# Supplementary Note: Mutations in an Antibody Fv Directed at a 3-Keto-Disaccharide Hydrolase Domain Protein

The target is the 3-keto-disaccharide hydrolase domain-containing protein from Streptomyces, possibly a single domain of it.

Target sequence: MPTPSRRGGPAGSTTGACWATSGGVLSETCGGAGGNKSIAGSTGWTDYRLAGDVRIDSGAQAGFVVRASDPGQGADALDGYYIGVSSRRIVLGEQNGAWKELAQTAVPGGLATGRWYHLTVKAVGCALTVTGRPSGSPAPPTGFTYQDPDCSFTRGAIGVRDQAGTASWRHLTVTGSG

Starting antibody Fv, heavy chain (HC) and light chain (LC): VH: QVQLQESGAEVMKPGASVKISCKATGYNIKNFAMEWVKQRPGHGLEWIGEIDPRKGYTYYNEKFKGKATFTADTSSNTAYMQLSSLTSEDSAVYYCARIEQDSFYWGQGTTLTVSS VL: DIELTQSPATLSVTPGDSVSLSCRASQSVDLLLHWYQQKSHESPRLLIKYAAILASGIPSRFSGSGSGTDFTLSINSVETEDFGMYFCQQAGSTPYTFGGGTKLEIK

Here is the predicted structure of the unmutated complex.
Amino acid sequence: MPTPSRRGGPAGSTTGACWATSGGVLSETCGGAGGNKSIAGSTGWTDYRLAGDVRIDSGAQAGFVVRASDPGQGADALDGYYIGVSSRRIVLGEQNGAWKELAQTAVPGGLATGRWYHLTVKAVGCALTVTGRPSGSPAPPTGFTYQDPDCSFTRGAIGVRDQAGTASWRHLTVTGSG
Amino acid sequence: QVQLQESGAEVMKPGASVKISCKATGYNIKNFAMEWVKQRPGHGLEWIGEIDPRKGYTYYNEKFKGKATFTADTSSNTAYMQLSSLTSEDSAVYYCARIEQDSFYWGQGTTLTVSS
Amino acid sequence: DIELTQSPATLSVTPGDSVSLSCRASQSVDLLLHWYQQKSHESPRLLIKYAAILASGIPSRFSGSGSGTDFTLSINSVETEDFGMYFCQQAGSTPYTFGGGTKLEIK
């Protein structure tokens, strides 16, 4: 299942972000108040698991998008689900030119900026299963499964996104395309 | 769509305890932390702390440790704050809220009056 | 705790004036600063999130700017419905804290 483990430059990005790669790490380095995003893969993918490491370099939060299409300028200019981590929480929401927050859970012990966090999201049918733990930690992951009663997005690509800050990603893998 | 409905105003004597409720509609409280905020006239707004109803984790602002206790009942979709050993300094409006992330909702406030 | 200092405490203006309200943090909160309006006997209403993002349903005459420790809420051409209290709130570290507020009143 070799798919984008990192992306070079702004392909798939539609906001005024600075994207760089170095040593297998993809970074967004300009920040700004809105959400910066870059997507990859196929908008035809349905059921899959995205896993990788995310690091908040500054600001509010960063993470993944799944079942994504139509990325555009602006904080919520994307069709798809966003799964992010902040200093205190893992969050799940949907975007369609607007933000609808669906669920969150606490990050035990918090997450300091500059620390790698291993984040996973599995999309199967209308269910999203999210887990997180500090990268390399033997501790059990935290997380949840959310059953989306609207089943808002059933297919789409993967990607990365930050909000109100800068972030980095590494070791991205996707498995189980439907 | 999302609403946070708090219990009604309370008048209490010093030394008593009170339990303020916050019933959520439009979402399941297990999916979001619930924040509690105090507002006294002339003193602005103070964050009391929060509960994560999914895990039962609580965090209290140090100023309110021993004063406030948070609980949640996911079956009734309701969060609670108990205030103990009431004094006149506890007279305030108390809000339940979601005041973090991209979704910001506030209850209508519960006025507590502590008087002898 | 991160202290938020709002200035001025009171701002008296005529409708149609443009104004700026200041919020200064005792240490950096990056972009994790929100602005609320509160009218008498009401709950706070979110105006601006993350320093600069206009909340849903808020008129475009409101805007926010700043990062780190210095933040500004601007109201271009104040309307009569804008009079009331304005608070900043930081979400950079716990405990979350609020500024003391700026009262915007008719001159």
């Amino acid at each position: 299942m070799p798919t984008p483990s990192r992306r070079g430059g702004p392909a798939g990005s539609t906001t005024g972000a600075c994207w760089a790669t170095s040593g297998g790490v993809l970074s967004e380095t300009c920040g700004g108040a809105g959400g910066n995003k870059s997507i990859a893969g196929s908008t035809g993918w349905t059921d899959y698991r995205l896993a990788g490491d995310v690091r908040i370099d500054s600001g509010a939060q960063a993470g993944f998008v799944v079942r994504a299409s139509d990325p555009g300028q602006g904080a919520d200019a994307l069709d798809g689900y966003y799964i992010g981590v902040s200093s205190r929480r893992i969050v799940l929401g949907e975007q369609n030119g607007a933000w609808k927050e669906l669920a969150q859970t606490a990050v035990p012990g918090g997450l300091a900026t500059g620390r790698w966090y291993h984040l996973t999201v599995k999309a199967v049918g209308c269910a999203l299963t999210v887990t997180g733990r500090p990268s390399g930690s033997p501790a059990p992951p935290t997380g949840f499964t959310y059953q989306d009663p609207d089943c808002s997005f059933t297919r789409g690509a993967i990607g990365v996104r930050d909000q109100a800050g800068t972030a980095s990603w590494r070791h991205l893998t996707v498995t189980g395309s439907g | 769509q999302v609403q946070l409905q708090e219990s009604g105003a309370e008048v209490m004597k010093p030394g008593a305890s009170v339990k303020i409720s916050c019933k959520a509609t439009g979402y399941n409280i297990k999916n979001f932390a619930m924040e509690w905020v105090k507002q006294r006239p002339g003193h602005g707004l103070e964050w009391i702390g929060e509960i994560d109803p999914r895990k039962g984790y609580t965090y209290y602002n140090e100023k309110f440790k021993g004063k406030a206790t948070f609980t949640a009942d996911t079956s009734s979709n309701t969060a609670y704050m108990q205030l103990s050993s009431l004094t006149s300094e506890d007279s305030a409006v108390y809000y339940c809220a979601r005041i973090e992330q991209d979704s910001f909702y506030w209850g209508q406030g519960t006025t507590l009056t502590v008087s002898s | 705790d991160i202290e938020l200092t709002q200035s001025p405490a009171t701002l008296s203006v005529t409708p149609g004036d443009s104004v700026s309200l200041s919020c200064r943090a005792s240490q950096s909160v990056d972009l994790l600063l929100h602005w609320y309006q509160q009218k008498s006997h009401e709950s706070p209403r979110l105006l601006i999130k993350y320093a600069a993002i206009l909340a849903s349903g808020i008129p475009s005459r409101f805007s926010g700017s700043g990062s780190g420790t210095d933040f500004t809420l601007s109201i271009n051409s104040v309307e009569t419905e804008d009079f009331g209290m304005y608070f900043c709130q930081q979400a950079g570290s716990t405990p979350y804290t609020f500024g003391g507020g700026t009262k915007l009143e008719i001159k």

Every structure and every change in binding described here is a computed prediction, not a laboratory measurement; residues are numbered sequentially along each chain.

## 1. HC glutamine 101 to tyrosine, LC leucine 32 to alanine

Predicted binding strength for the mutant joining HC glutamine 101 to tyrosine and LC leucine 32 to alanine seems far lower than for the best design so far, here the starting design, which is kept. In that design, HC Gln101 in CDR-H3 hydrogen bonds to target Gln61, and LC Leu32 in CDR-L1 packs against target Gly59 and Ala60. The new HC Tyr101 packs on target Trp99 and makes hydrogen bonds to target Glu101 and Arg161, but LC Ala32 has no steady contact. The loss may come partly from alanine being too small to replace leucine's nonpolar surface. HC Arg54 also loses its bond to the target Gln104 backbone.

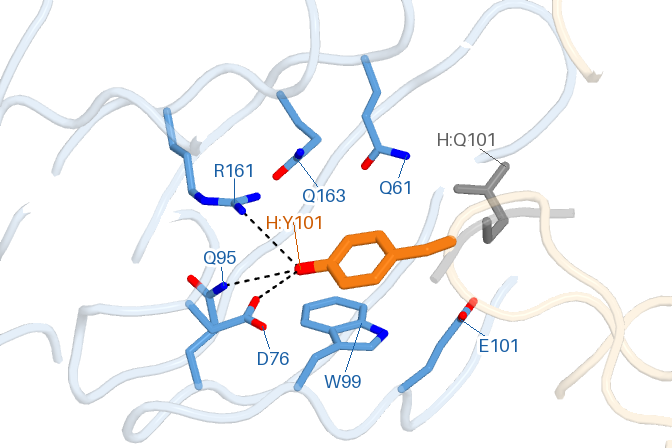
HC glutamine 101 to tyrosine, with the old side chain in gray, the new one in orange and target residues, including Gln61, Trp99, Glu101 and Arg161, in blue. Only one of the repeated predictions is pictured each time, with dashes for its possible hydrogen bonds; the text goes by what most predictions agree on, which may be fewer bonds.

## 2. HC tyrosine 57 to threonine, LC tyrosine 96 to histidine

The predicted effect of HC tyrosine 57 to threonine together with LC tyrosine 96 to histidine, judged against the best design so far, is a large reduction, so the starting design stays in place. HC Tyr57 in CDR-H2 only grazes target Ala106 and Pro108. LC Tyr96 in CDR-L3 does more, hydrogen bonding to target Arg88 and packing along it. The mutant has no trustworthy modelled complex, so its new contacts cannot be read. One inference is that both mutations give up tyrosine's large ring and hydroxyl, leaving less to engage the target; the two effects cannot be separated.

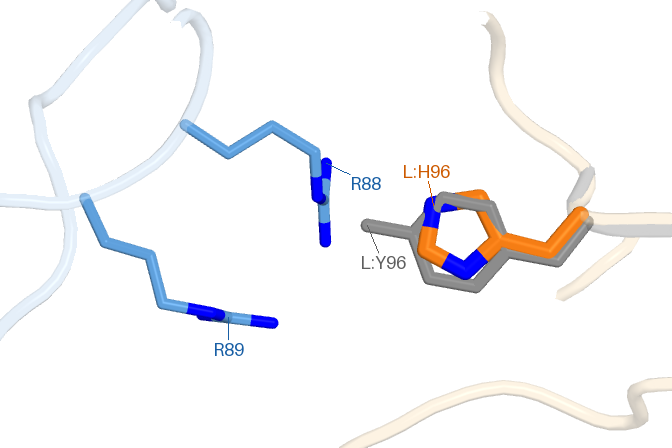
LC tyrosine 96 to histidine, laid onto the earlier design's pose, near target Arg88 and Arg89.

## 3. HC arginine 98 to valine, HC aspartate 102 to glutamine

Here is our read on HC arginine 98 to valine with HC aspartate 102 to glutamine: probably a large loss in affinity, and the starting design remains the best so far. Both residues sit in CDR-H3. HC Arg98 lies close to target Glu101 with only slight contact, while HC Asp102 packs against target Trp99. The model gives no reliable placement for the mutant. Valine removes a positive charge near the acidic target Glu101, which may contribute to the loss, though the share owed to glutamine 102 is unknown.

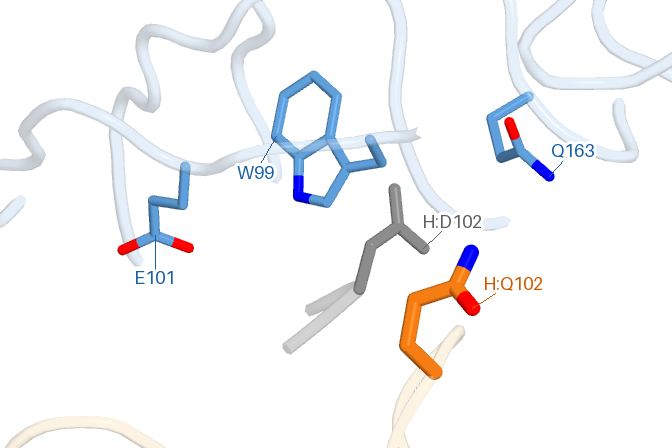
HC aspartate 102 to glutamine, near target Trp99, Glu101 and Gln163.

## 4. HC arginine 54 to leucine, LC tyrosine 50 to serine

Predicted binding strength for the variant with HC arginine 54 to leucine and LC tyrosine 50 to serine seems far lower than for the best design so far, which is still the starting design. HC Arg54 in CDR-H2 hydrogen bonds to the backbone of target Gln104 and packs on target Phe144. HC Leu54 manages only light contact with target Thr105 and Phe144. In CDR-L2, LC Tyr50 packs on target Ala60 and Ala164, whereas LC Ser50 scarcely reaches them. A likely reason is that leucine cannot make arginine's hydrogen bond, while serine lacks tyrosine's bulk. LC Asp30 also loses its contacts with target Gly59.

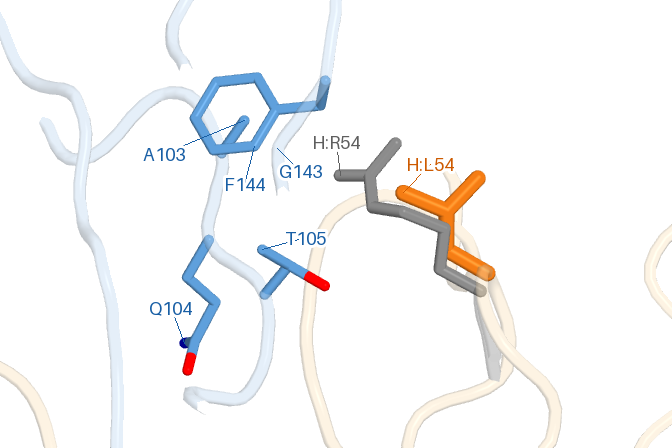
HC arginine 54 to leucine, near target Ala103, Gln104, Thr105, Gly143 and Phe144.

## 5. HC aspartate 52 to glycine, LC tyrosine 96 to isoleucine

The predicted effect of HC aspartate 52 to glycine plus LC tyrosine 96 to isoleucine, judged against the best design so far, is a large reduction, and the starting design is kept. The side chain of HC Asp52, in CDR-H2, hydrogen bonds to the backbone of target Ala106; LC Tyr96 bonds to and packs on target Arg88. No dependable pose is available for the mutant. Still, glycine has no side chain and isoleucine no polar group, so neither can remake the old side-chain hydrogen bond. That probably accounts for some of the loss.

## 6. LC isoleucine 53 to leucine, LC threonine 94 to valine

Our read on LC isoleucine 53 to leucine with LC threonine 94 to valine: probably a gain in affinity. Both mutations are carried forward, and this mutant becomes the best design so far. In CDR-L2, LC Ile53 packs on target Ala33; LC Leu53 instead touches target Ala33, Ala75 and Gln163 lightly. In CDR-L3, LC Val94 packs on target Arg88 just as LC Thr94 did. Both new side chains are nonpolar and close in size to the old ones, so they are mild changes, but the contacts do not explain the gain or show which mutation supplies it.

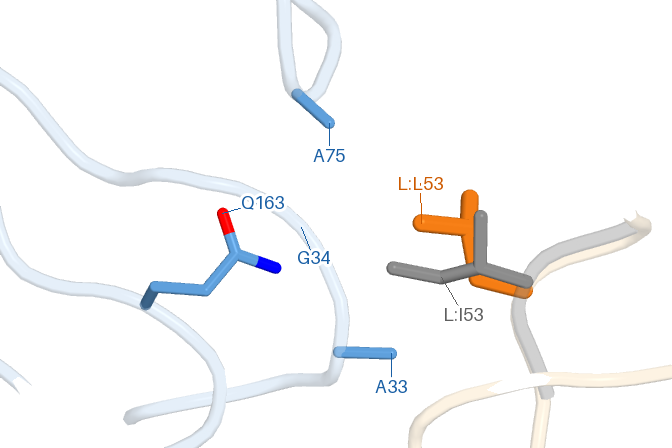
LC isoleucine 53 to leucine, near target Ala33, Gly34, Ala75 and Gln163.

## 7. HC asparagine 31 to tyrosine, LC leucine 53 to methionine

Predicted binding strength for the mutant with HC asparagine 31 to tyrosine and LC leucine 53 to methionine seems far lower than for the best design so far, so LC Leu53 and HC Asn31 both stay. HC Asn31 in CDR-H1 packs on target Ala103 and shares a backbone-to-backbone hydrogen bond with target Gln104. HC Tyr31 keeps both and adds packing on target Tyr146. LC Met53 packs on target Ala75, where LC Leu53 made only light contacts. On paper little is lost, so the contacts do not explain this result.

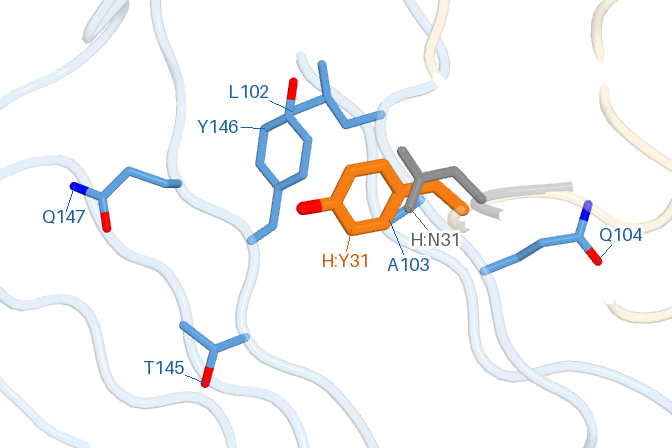
HC asparagine 31 to tyrosine, near target Leu102, Ala103, Gln104 and Tyr146.

## 8. HC asparagine 31 to proline, HC phenylalanine 32 to tryptophan

The predicted effect of HC asparagine 31 to proline and HC phenylalanine 32 to tryptophan, judged against the best design so far, is a large reduction; the mutant with LC Leu53 and Val94 is retained. HC Pro31 preserves the packing on target Ala103 and the backbone bond to target Gln104. HC Phe32, also in CDR-H1, packs along target Glu101, Leu102, Ala103 and Gln104, but HC Trp32 packs only on the first two. Tryptophan's greater bulk may suit this strand less well. Elsewhere, HC Arg54 loses its bond to the target Gln104 backbone, HC Glu100 its salt bridge with target Arg88, and HC Gln101 its bond to target Ser86.

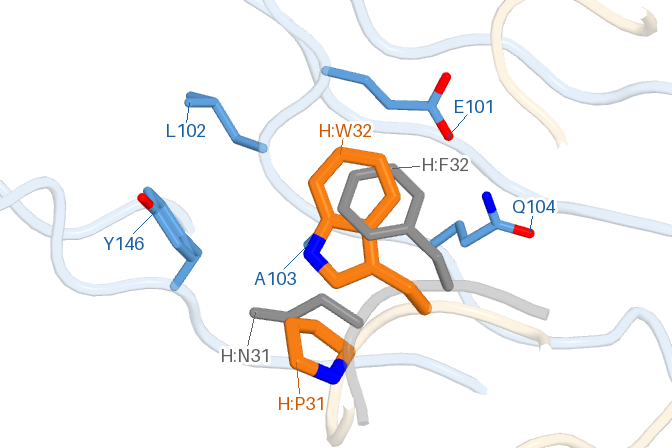
HC asparagine 31 to proline and phenylalanine 32 to tryptophan, near target Glu101, Leu102, Ala103, Gln104 and Tyr146.

## 9. HC tyrosine 59 to isoleucine, HC glutamine 101 to histidine

Our read on HC tyrosine 59 to isoleucine with HC glutamine 101 to histidine: probably no real difference in affinity. The best design so far is unchanged, and neither mutation is carried forward. HC Tyr59 in CDR-H2 touches target Arg88 only lightly, and so does HC Ile59. In the current best, HC Gln101 hydrogen bonds to target Gln61 and Ser86 and packs on target Arg89 and Val91. HC His101 gives up the Gln61 bond but keeps the rest. Histidine is also polar and can hydrogen bond, which may be why the swap is tolerated.

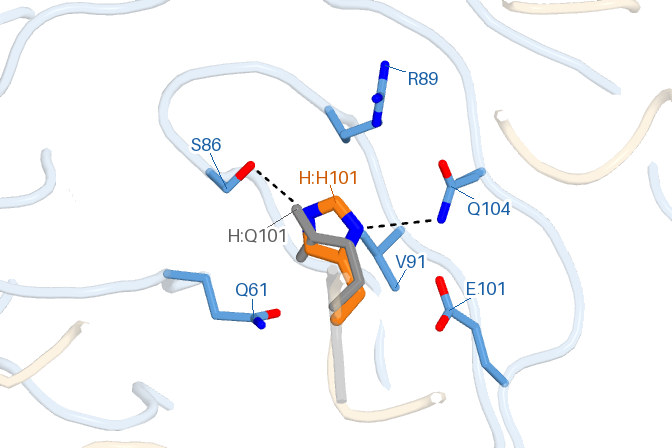
HC glutamine 101 to histidine, near target Gln61, Ser86, Arg89 and Val91.

## 10. HC aspartate 52 to tyrosine, HC tyrosine 59 to glutamate

Predicted binding strength for the variant with HC aspartate 52 to tyrosine and HC tyrosine 59 to glutamate seems far lower than for the best design so far, which stands. HC Asp52 holds the backbone of target Ala106 through a side-chain hydrogen bond, and HC Tyr59 lightly touches target Arg88. The mutant's pose is too uncertain to interpret. Tyrosine is much larger than aspartate and lacks its negative charge, so it may not fill the same role beside Ala106. The contacts do not say whether glutamate 59 helps or hurts.

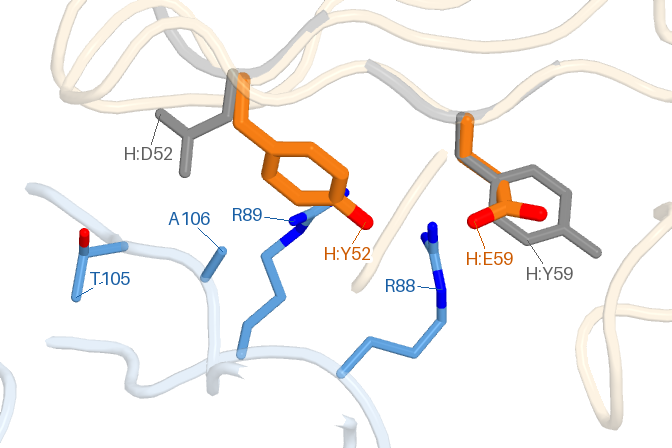
HC aspartate 52 to tyrosine and tyrosine 59 to glutamate, laid onto the earlier design's pose, near target Arg88, Arg89, Thr105 and Ala106.

## 11. HC asparagine 31 to isoleucine, HC phenylalanine 32 to isoleucine

The predicted effect of HC asparagine 31 to isoleucine and HC phenylalanine 32 to isoleucine, judged against the best design so far, is neutral, and the best design keeps Asn31 and Phe32. HC Ile31 retains the packing on target Ala103 and the backbone bond to target Gln104, and adds packing on target Tyr146. HC Ile32 packs on target Glu101 and Leu102 but no longer on Ala103 or Gln104. HC Asp52 trades its bond to the Ala106 backbone for one to target Gln104. These gains and losses may roughly cancel, with isoleucine still offering a nonpolar surface at position 32.

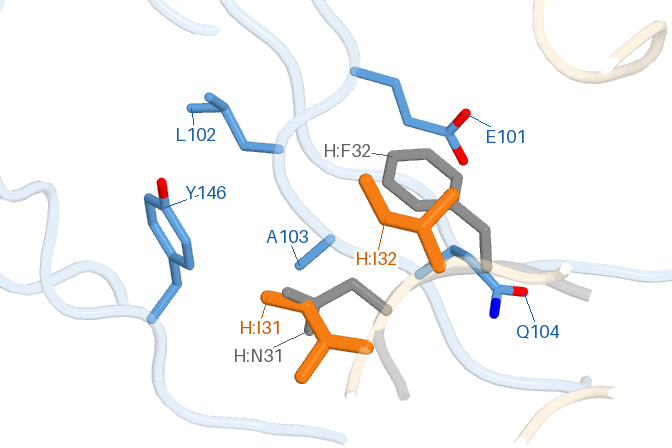
HC asparagine 31 to isoleucine and phenylalanine 32 to isoleucine, near target Glu101, Leu102, Ala103, Gln104 and Tyr146.

## 12. LC aspartate 30 to glutamate, LC alanine 91 to threonine

Our read on LC aspartate 30 to glutamate with LC alanine 91 to threonine: probably a gain in affinity. Both mutations are carried forward, making this mutant the best design so far. LC Asp30 in CDR-L1 packs on target Gly59 and hydrogen bonds to its backbone. LC Glu30 keeps that bond and packs on target Ser58 as well. Glutamate has the same charge on a longer side chain, which may help it reach both residues. LC residue 91, in CDR-L3, has no steady target contact before or after. HC Asp52 gains a bond to target Thr105 and HC Tyr57 packs on target Pro108, even as HC Glu100 loses its salt bridges with target Arg88 and Arg89.

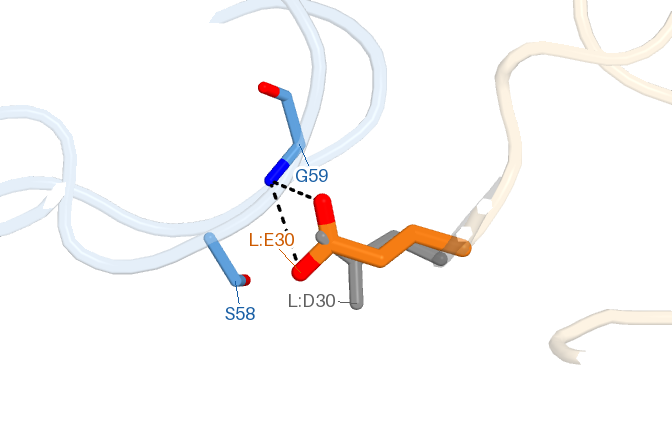
LC aspartate 30 to glutamate, near target Ser58 and Gly59.

## 13. HC glutamine 101 to aspartate, LC leucine 32 to isoleucine

Predicted binding strength for the mutant with HC glutamine 101 to aspartate and LC leucine 32 to isoleucine seems far lower than for the best design so far, so LC Glu30 and Thr91 remain in an unchanged best. There, HC Gln101 packs on target Trp99 and its backbone hydrogen bonds to target Glu101. HC Asp101 merely brushes target Gln61, and LC Ile32 loses the packing of LC Leu32 on target Gly59 and Ala60. Aspartate's shorter, charged side chain may be a poorer partner for Trp99. The whole binder also shifts on the target, which blurs any residue-by-residue account.

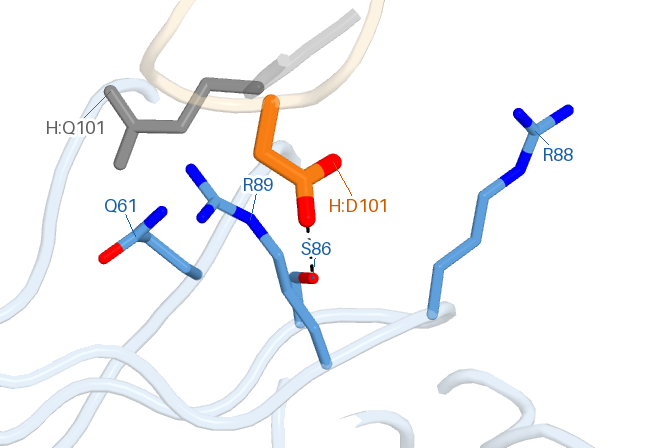
HC glutamine 101 to aspartate, with the old binder laid onto the new pose, near target Gln61, Ser86, Arg88 and Arg89.

## 14. HC phenylalanine 32 to threonine, HC arginine 54 to aspartate

The predicted effect of HC phenylalanine 32 to threonine and HC arginine 54 to aspartate, judged against the best design so far, is a large reduction, and the best design is kept. HC Phe32 packs along target Glu101 to Gln104; HC Thr32 only skims Glu101 and Gln104. HC Arg54 hydrogen bonds to target Thr105 and the Gln104 backbone and packs on target Phe144, but HC Asp54 has no steady contact. Threonine is smaller and more polar than phenylalanine, and aspartate is shorter than arginine with the opposite charge, so both probably cost contact. HC Asp52 also loses its bonds to target Thr105 and Ala106.

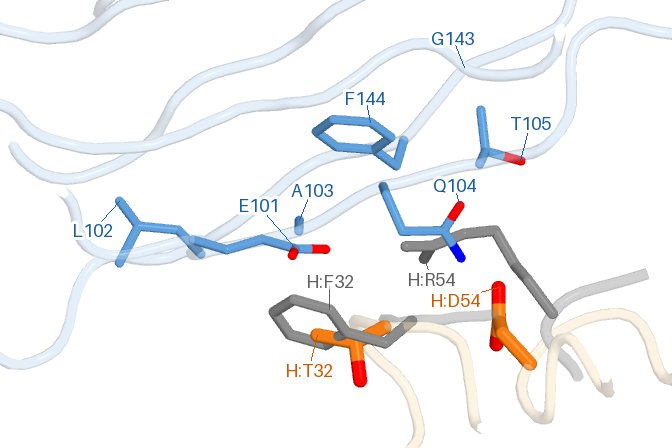
HC phenylalanine 32 to threonine and arginine 54 to aspartate, near target Glu101, Gln104, Thr105 and Phe144.

## 15. HC tyrosine 57 to aspartate, LC tyrosine 50 to methionine

Our read on HC tyrosine 57 to aspartate with LC tyrosine 50 to methionine: probably a large loss in affinity, leaving the best design so far as it was. HC Tyr57 packs on target Ala106 and Pro108, and HC Asp57 makes no steady contact. LC Tyr50 packs on target Ala60, Gln163 and Ala164, while LC Met50 lightly touches only Ala60. A small charged residue is a poor substitute for an aromatic ring beside alanine and proline, which may explain part of the loss. A new bond from HC Lys55 to target Thr142 does not make up for it.

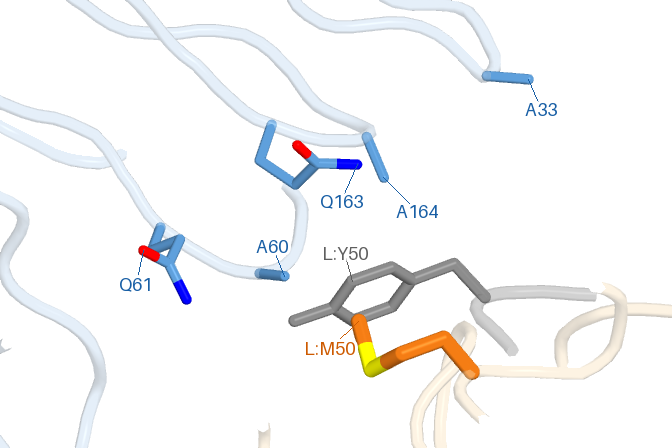
LC tyrosine 50 to methionine, near target Ala33, Ala60, Gln61, Gln163 and Ala164.

## 16. HC arginine 54 to tyrosine, LC leucine 31 to isoleucine

Predicted binding strength for the variant with HC arginine 54 to tyrosine and LC leucine 31 to isoleucine seems far lower than for the best design so far, which is retained. HC Tyr54 makes only light contact with target Gly143 and Phe144, without arginine's bonds to target Gln104 and Thr105. LC Leu31 in CDR-L1 packs on target Gly32 and Ala164; LC Ile31 keeps only Ala164. Tyrosine is aromatic but lacks arginine's positive charge and flexible length, which may be why it does not recover those bonds.

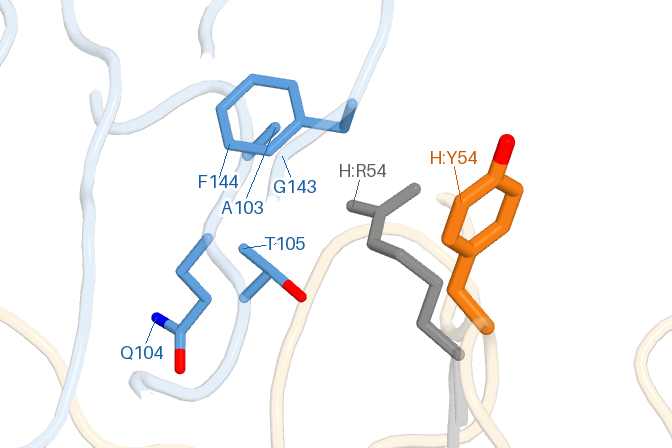
HC arginine 54 to tyrosine, near target Ala103, Gln104, Thr105, Gly143 and Phe144.

## Final design

The overall best is the mutant carrying LC Glu30, Leu53, Thr91 and Val94, with the heavy chain unchanged. It is predicted to bind far better than the starting design.

Final design: VH: QVQLQESGAEVMKPGASVKISCKATGYNIKNFAMEWVKQRPGHGLEWIGEIDPRKGYTYYNEKFKGKATFTADTSSNTAYMQLSSLTSEDSAVYYCARIEQDSFYWGQGTTLTVSS VL: DIELTQSPATLSVTPGDSVSLSCRASQSVELLLHWYQQKSHESPRLLIKYAALLASGIPSRFSGSGSGTDFTLSINSVETEDFGMYFCQQTGSVPYTFGGGTKLEIK

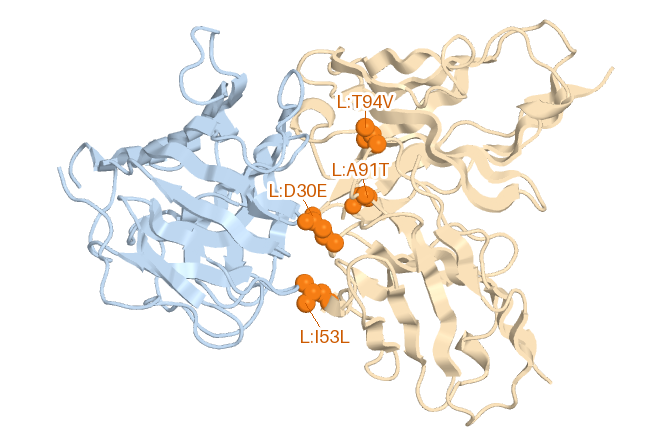
The whole final complex, with the target in pale blue, the binder in pale orange and the side chains that differ from the start as orange spheres.

## What this target wants from a binder

The predictions favor a heavy chain that runs along target residues 101 to 106. HC Asn31 and Ala33 hold Gln104 through backbone bonds, and position 31 tolerates isoleucine, at least alongside isoleucine 32. Position 32 favors a nonpolar side chain of moderate size: phenylalanine and isoleucine score alike, while the mutants with tryptophan or threonine fare much worse.

HC position 54 favors arginine, which combines length, charge and hydrogen bonding; leucine, aspartate and tyrosine all accompany large losses. HC position 52 favors aspartate, since the glycine and tyrosine mutants both fail in the model. HC position 57 favors tyrosine against Ala106 and Pro108. HC position 101 accepts glutamine or histidine, but not, it seems, tyrosine or aspartate.

Target Arg88 and Arg89 face HC Glu35 and Glu50, whose salt bridges suggest acidic residues suit this patch, though neither was mutated. LC Tyr96 also serves Arg88, and both replacements coincide with large losses.

On the light chain, the predictions favor glutamate at 30, leucine at 32 and tyrosine at 50, which together cover target residues 58 to 60 and 164. Leucine at 53 and valine at 94 arrive together in a gain, so their separate value is unknown, as is that of threonine 91.

What to avoid is shortening, or changing the polarity of, side chains that already make several contacts. Nearly every mutant pairs two mutations, so these lessons describe combinations more firmly than single residues, and a preserved contact, as with HC Tyr31, does not guarantee preserved binding.